# Side-chain changes in a minibinder against bacterial DNA recombination-mediator protein A

The starting design is a 63-residue minibinder that rests its first two helices and their connecting loop against bacterial DNA recombination-mediator protein A. All structures are computed, and every statement about binding is a prediction drawn from a modeled interface, not a measurement.

Target sequence: MKYKIGVFGSAGGEAEIVKATMKSEKIGRAIATAGNIVVTGACPGLPYAAAVGAHESGGEVWGFSPLRNQKDHSKFFPDDDPRVYSKIVFVPKNFPFARDLEVTRKYRNVMSTATCDAGVIIAGRWGTMHEFCSLHDYGRVIGVLVKSGGFADELPRLLKETSKKRKAKIIFESNPVKLVNLVIGELKRRKS

Starting binder sequence: RRYFHKVLKKLRPRLSVRRRHDLLIAYERAGEPTSERAVKAFLRAVAKRFPPRERRAILRLAR

Modelled complex:
Amino acid sequence: MKYKIGVFGSAGGEAEIVKATMKSEKIGRAIATAGNIVVTGACPGLPYAAAVGAHESGGEVWGFSPLRNQKDHSKFFPDDDPRVYSKIVFVPKNFPFARDLEVTRKYRNVMSTATCDAGVIIAGRWGTMHEFCSLHDYGRVIGVLVKSGGFADELPRLLKETSKKRKAKIIFESNPVKLVNLVIGELKRRKS
Amino acid sequence: RRYFHKVLKKLRPRLSVRRRHDLLIAYERAGEPTSERAVKAFLRAVAKRFPPRERRAILRLAR
């Protein structure tokens, strides 16, 4: 059975995320080596690093772009190497807000997280928080890479303060390969 | 930024996915120089980390 495992985290713009790049590559590689599909928001930064790691290992990568087509995607993300993606999903051209990037980024997040059986959170800011909340509400398995900075490191505190009931299973681990193995193990336990 | 993106695009047929990623990461760690002169200096410095075929492709764009 091939699980769809998302990798969500900082999309660039800050020097601090460079520290987590190797860990994200290892996460993508571990997912792919286990025979599973890496899902990303087709964005730069830590998700792209995971896509590279998976691709290098012969793994399948599904990217969810906030753009309407490949031409617009490549123009907006010129550093993206389309060779990493075995599949890219775009925003439908008839989506009423297709020209509003902030809206299409959220639309893309809904589509990408709904597709996933599990997600892995690495650092991150507002977009990653949106993805986490979606996975949580869907009752998915969620791996959190602690000691990665950003939102991921705030989650232990935030969950103590806000959660009453959990639909999702949340796993904390600082080692990227071990985290992936724990996530896959939980998915296998849940097998329907 | 804009100039480096053109360089990275031109290198797509010469560099693997892995090597383009390595170059991009090195560029980010170098502070993302923006001027043509600064980008060319960065390319000359980083080229040494690449195998001879890729090194030549990078140095050609640093001239």
């Amino acid at each position: 059975m091939k699980y769809k495992i998302g990798v969500f985290g900082s999309a660039g713009g800050e020097a601090e995320i460079v520290k987590a790049t190797m860990k994200s590559e290892k996460i993508g590689r571990a997912i792919a080596t286990a025979g599973n599909i890496v899902v990303t928001g087709a964005c730069p930064g830590l998700p792209y690093a995971a896509a590279v790691g998976a691709h290098e290992s012969g793994g399948e990568v599904w990217g969810f772009s906030p753009l309407r087509n490949q031409k617009d995607h490549s123009k907006f993300f010129p550093d993206d190497d389309p060779r990493v993606y075995s599949k890219i999903v775009f925003v439908p051209k008839n989506f009423p807000f297709a020209r509003d990037l902030e809206v299409t980024r959220k639309y893309r997040n809904v589509m990408s997280t709904a597709t996933c059986d599990a997600g892995v959170i690495i650092a991150g800011r507002w977009g990653t928080m949106h993805e986490f909340c979606s996975l949580h509400d869907y009752g998915r398995v969620i791996g959190v890479l602690v000691k990665s900075g950003g939102f991921a490191d705030e989650l232990p505190r935030l969950l103590k303060e806000t959660s009453k009931k959990r639909k999702a299973k949340i796993i904390f681990e600082s080692n990227p390969v071990k985290l992936v193995n724990l996530v896959i193990g939980e998915l296998k336990r849940r097998k329907s | 930024r804009r100039y480096f993106h053109k360089v990275l695009k031109k290198l797509r047929p010469r560099l693997s996915v892995r090597r383009r990623h390595d170059l991009l990461i090195a560029y980010e760690r170098a502070g993302e120089p923006t001027s043509e002169r600064a980008v060319k200096a960065f390319l000359r410095a980083v080229a040494k980390r690449f195998p001879p075929r890729e090194r030549r492709a990078i140095l050609r764009l640093a001239r």

Binder helix 1 lies along an acidic target loop, with His5 and Leu8 against Asp79 and Arg12 against Pro82. The binder's Arg12 and Leu15 form backbone hydrogen bonds with target Arg83. From helix 2, Leu24 and Arg20 reach the same loop, while Val17, Arg18, His21, Ile25 and Arg29 face the target's helices. Each mutant is built on the incumbent, the best design so far, and compared with it.

Mutant 1. A30S is superior to the starting design by the score. Neither alanine nor serine at this helix 2 position keeps steady contact with the target, so the contacts do not explain the gain. The mutant becomes the incumbent.

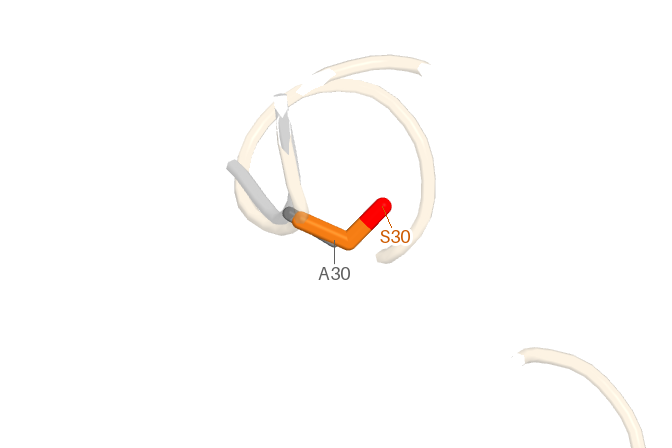
A30S, with the old side chain in gray and the new one in orange; target residues, blue in these close-ups, are too distant to appear. These views use one predicted model apiece and draw its polar contacts as dashes; the text counts only contacts that most of the models share.

Mutant 2. R12M gives a large predicted loss. Binder Arg12, in helix 1, rests on target Pro82 and makes a backbone hydrogen bond to Arg83. Methionine keeps a long side chain but drops the positive charge beside the acidic loop. The mutant cannot be placed reliably on the target, so the cause remains uncertain.

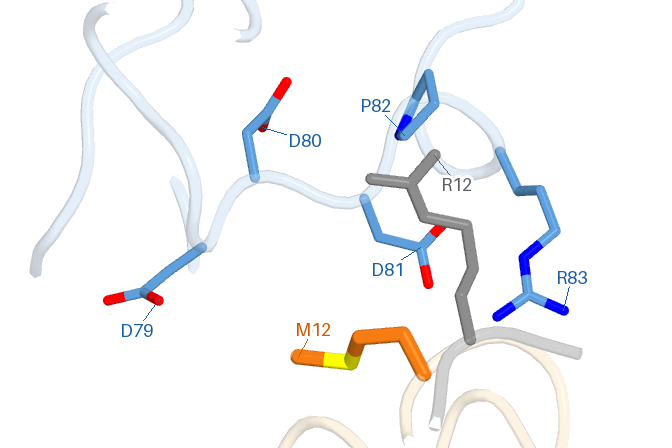
R12M overlaid on the incumbent's pose, beside target residues Asp79 to Arg83.

Mutant 3. L15F, S16P and I25T together are computed to be strongly unfavorable. In the binder's loop, Leu15 hydrogen-bonds through the backbone to target Arg83, which Ser16 only grazes; in helix 2, Ile25 lies against target Thr21. Proline restricts the backbone and threonine offers less nonpolar surface, but no dependable complex emerges to show which change matters.

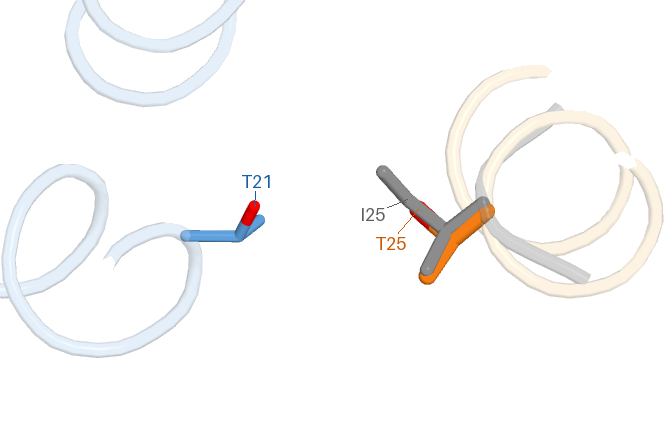
I25T overlaid on the incumbent's pose, with target Thr21.

Mutant 4. R18H with R20A is predicted to diminish binding sharply. Both sites are in helix 2, where Arg18 forms salt bridges with target Glu25 and Glu56, and Arg20 with Asp81. The shorter, largely uncharged replacements probably cannot sustain these pairings, and the binder's placement becomes uncertain.

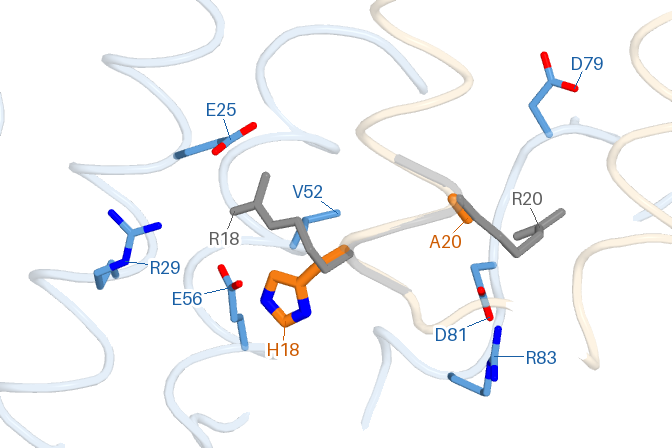
R18H and R20A overlaid on the incumbent's pose, near target Glu25, Glu56 and Asp81.

Mutant 5. The combination R12N, L15F and R20A is far inferior by the score, with no well-defined bound position. It alters the binder residues that meet target Asp81, Pro82 and Arg83. Removing positive charge beside the acidic loop may contribute, although the effects cannot be separated.

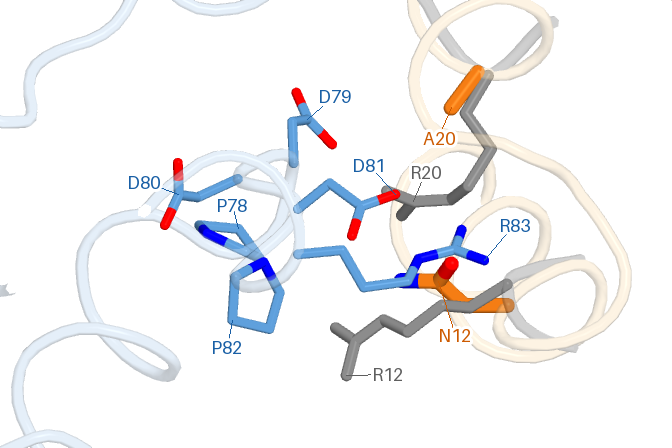
R12N and R20A overlaid on the incumbent's pose, along target residues Pro78 to Arg83.

Mutant 6. R20K and I25F produce a large predicted loss. Lysine retains the charge that binder Arg20 offers target Asp81, with different reach and hydrogen-bond geometry. Phenylalanine puts a bulky ring where Ile25 meets target Thr21. Either could disturb the fit, but the model yields no trustworthy arrangement to inspect.

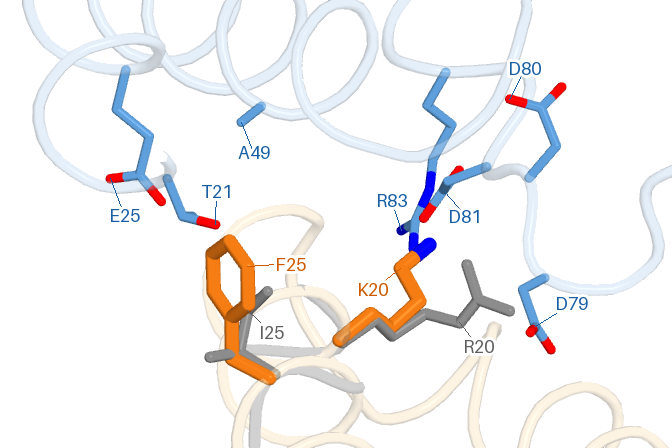
R20K and I25F overlaid on the incumbent's pose, near target Asp81 and Thr21.

Mutant 7. L8F with S16Y is computed to be highly unfavorable. Aromatic rings replace helix 1 Leu8, which sits against target Asp79, and loop Ser16, at the edge of Arg83. Crowding is a possible cause, though the mutant's position is too uncertain to confirm it.

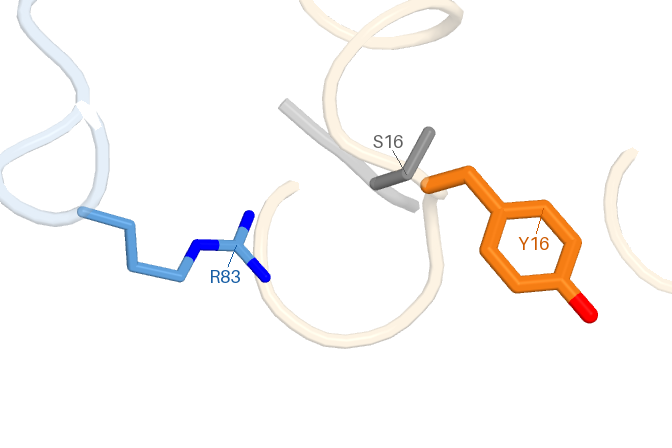
S16Y overlaid on the incumbent's pose, next to target Arg83.

Mutant 8. R18N alone is predicted to diminish binding greatly, and no reliable complex is found. Asparagine is short and neutral, unsuited to the salt bridges that binder Arg18 makes with target Glu25 and Glu56. These pairings appear to outweigh any repulsion between Arg18 and the nearby target Arg29.

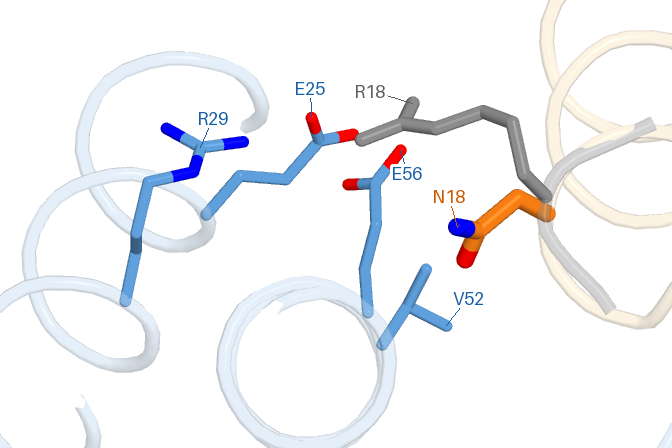
R18N overlaid on the incumbent's pose, with target Glu25, Arg29, Val52 and Glu56.

Mutant 9. R12M, L24I and R29K give a heavy predicted loss, again without a settled placement. In helix 2, Leu24 lies on target Asp79 and Arg29 brushes Val18. Both of those replacements are conservative, and R12M already causes such a loss on this incumbent, so little can be inferred about them.

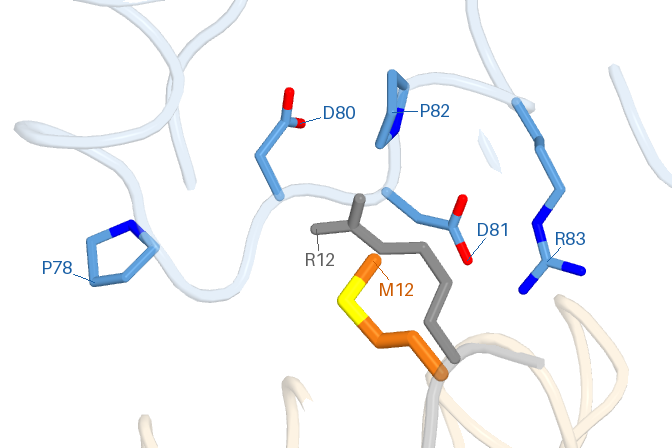
R12M overlaid on the incumbent's pose, near target Pro78, Asp81, Pro82 and Arg83.

Mutant 10. E28L with E32K is predicted to boost binding. Neither binder glutamate has a steady partner on the target. Leu28, in helix 2, now settles against target Val18, and Lys32, in the following loop, forms a salt bridge with Glu14. Binder His21 also gains a hydrogen bond to target Thr21. The pair probably helps by matching a nonpolar group to the valine and a positive charge to the glutamate. Both mutations are carried forward.

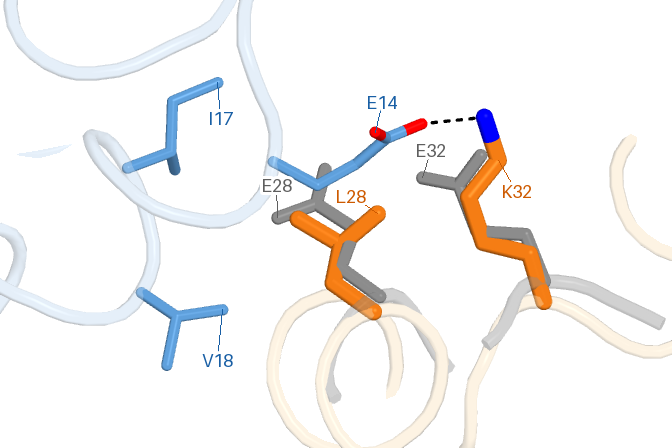
E28L and E32K with target Glu14, Ile17 and Val18.

Mutant 11. L8M, S16P and R29L are together much inferior by the score. Methionine replaces the binder leucine on target Asp79, proline stiffens the loop near Arg83, and leucine replaces the arginine resting on Val18. No credible bound arrangement results. S16P also occurs in mutant 3, but always with other mutations, so its role is unresolved.

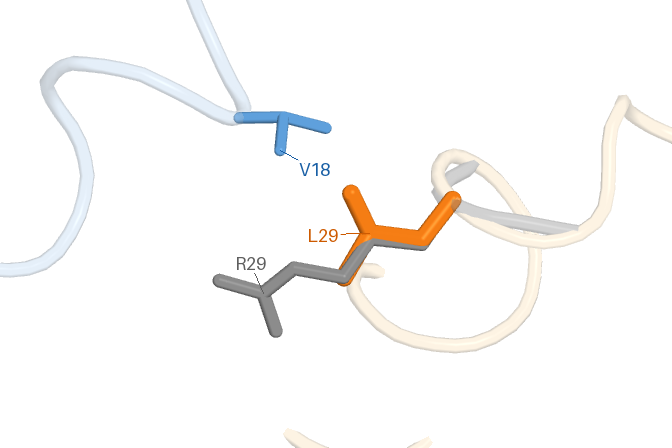
R29L overlaid on the incumbent's pose, beside target Val18.

Mutant 12. H5R, R20H and L24R bring a predicted gain. Binder Arg5 stays on target Pro78 and replaces histidine's hydrogen bond to Asp79 with a salt bridge. Arg24 lies on Asp79 as leucine did, adding a hydrogen bond to its backbone and a salt bridge with Asp80. His20 only skims the loop, giving up the salt bridge to Asp81 but also the close approach of like charges at target Arg83. Elsewhere, binder Leu28 reaches Glu14 and Val17 leaves Val84. Positive charge seems better placed at positions 5 and 24, though no mutation is tested alone. This mutant is the new incumbent.

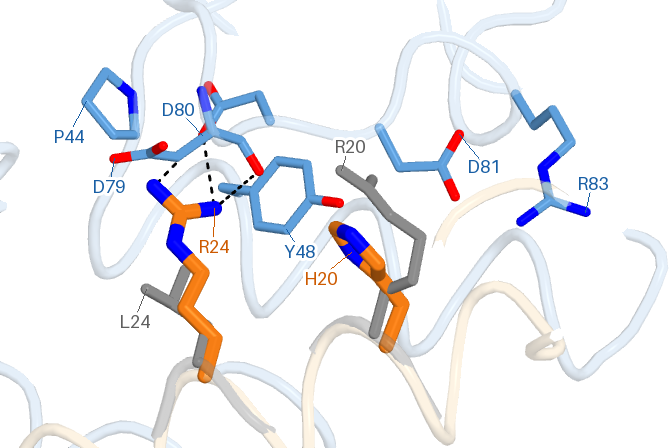
R20H and L24R near target Asp79, Asp80, Asp81 and Arg83.

Mutant 13. R5N, L8F and H20K are computed to be very unfavorable. Binder Asn5 has no steady contact, forfeiting arginine's hold on target Pro78 and Asp79. Phe8 still lies on Asp79, and Lys20, like histidine, makes only glancing contact. Binder Arg24 trades its hydrogen bond to the Asp79 backbone for a salt bridge with that residue, and His21 loses its bond to target Thr21. The vacated contacts at position 5 may explain part of the loss.

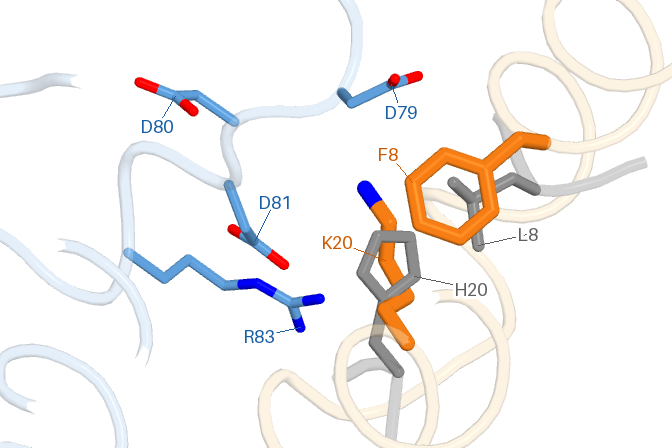
H20K and L8F with target Asp79, Asp80, Asp81 and Arg83.

Mutant 14. L8I, H20K and I25L lead to a large predicted loss. Binder Ile8 nearly loses touch with target Asp79, although Lys20 now lies on Asp81 and Leu25 reaches Val18 as well as Thr21. Binder Arg24 gains a salt bridge to Asp79 but loses both the hydrogen bond to that residue's backbone and the salt bridge to Asp80. His21 again parts from target Thr21. The added packing apparently fails to compensate for the disrupted polar contacts.

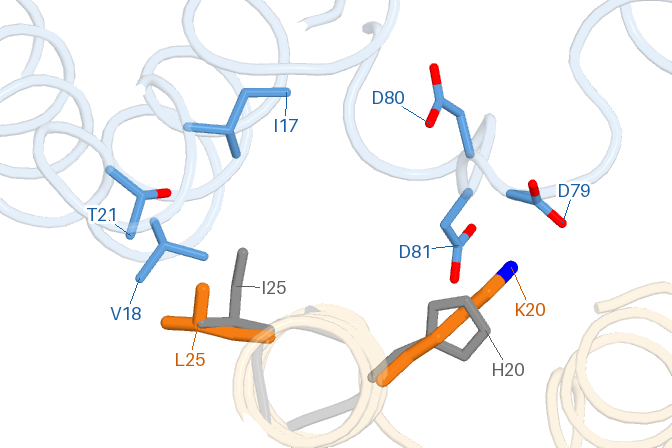
I25L and H20K near target Val18, Thr21 and Asp81.

Mutant 15. R18F is inferior by the score. The binder's new ring packs against target Val52 and Glu56 but cannot replace the salt bridges to Glu25 and Glu56. Together with R18N, this suggests that the site prefers a long, positively charged side chain.

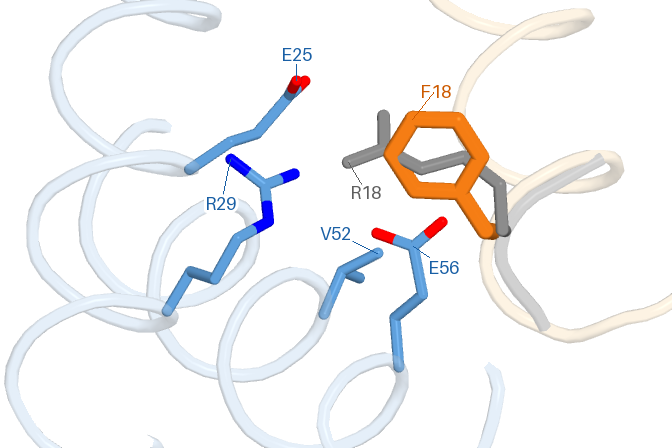
R18F with target Glu25, Arg29, Val52 and Glu56.

Mutant 16. R12M, now on the later incumbent, leaves predicted binding essentially unchanged. Binder Met12 keeps the contact with target Asp81 and the backbone hydrogen bond to Arg83, while losing Pro82 and the hydrogen bond to the Pro78 backbone. The contrast with mutant 2 suggests that contacts added since then make the arginine dispensable. The incumbent keeps Arg12.

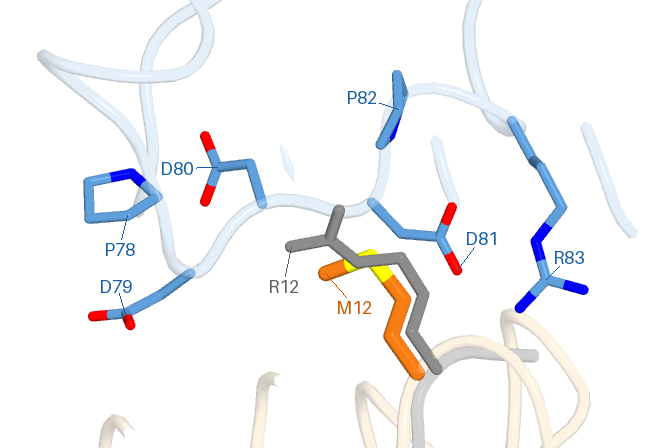
R12M along target residues Pro78 to Arg83.

Mutant 17. V17I is neutral by the score. The larger helix 2 side chain remains on target His55 and Arg83 and exchanges Val52 for Asp81 and Val84. However, binder Arg12 and Leu15 lose their backbone hydrogen bonds to Arg83, and binder Asp22 approaches the like-charged target Glu25. These effects may cancel, and Val17 is retained.

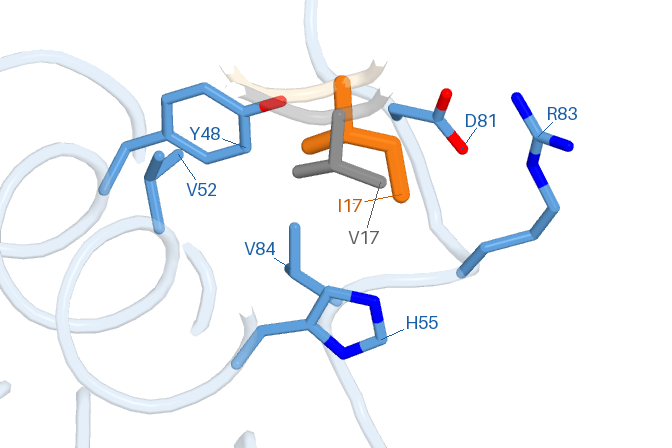
V17I among target Val52, His55, Asp81, Arg83 and Val84.

The best design overall is mutant 12, which carries H5R, R20H, L24R, E28L, A30S and E32K. It is far superior to the starting design by the score, and its interface is modeled with confidence.

Final binder sequence: RRYFRKVLKKLRPRLSVRRHHDLRIAYLRSGKPTSERAVKAFLRAVAKRFPPRERRAILRLAR

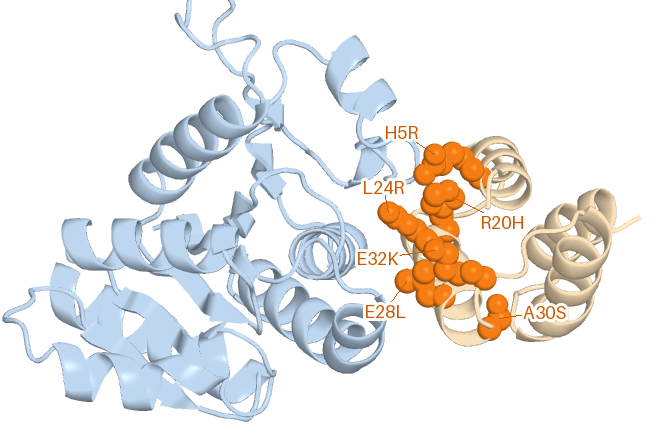
The final complex, with the target in pale blue, the binder in pale orange and side chains that differ from the start as orange spheres.

The predictions favor a binder that meets this target's acidic patches with long, positively charged side chains. The clearest case is Arg18, which pairs with target Glu25 and Glu56. Arg5 and Arg24 at target Asp79 and Asp80, and Lys32 at Glu14, fit the same pattern, although each arrives with other mutations. Between the charges, the favored design uses aliphatic packing: Leu8 on target Asp79, Val17 on Val52 and His55, Ile25 on Thr21, and Leu28 on Val18. Binder His21 hydrogen-bonds to target Thr21 and Glu25, while positions 12 and 15 make backbone bonds to Arg83. Isoleucine is tolerated at 17, and methionine at 12 only in the improved interface.

The predictions argue against neutral replacements for Arg18. They also suggest caution with lysine at 20, proline at 16, aromatic residues at 8 or 15, and replacements for Ile25, though these appear only in unfavorable combinations and are never tested singly.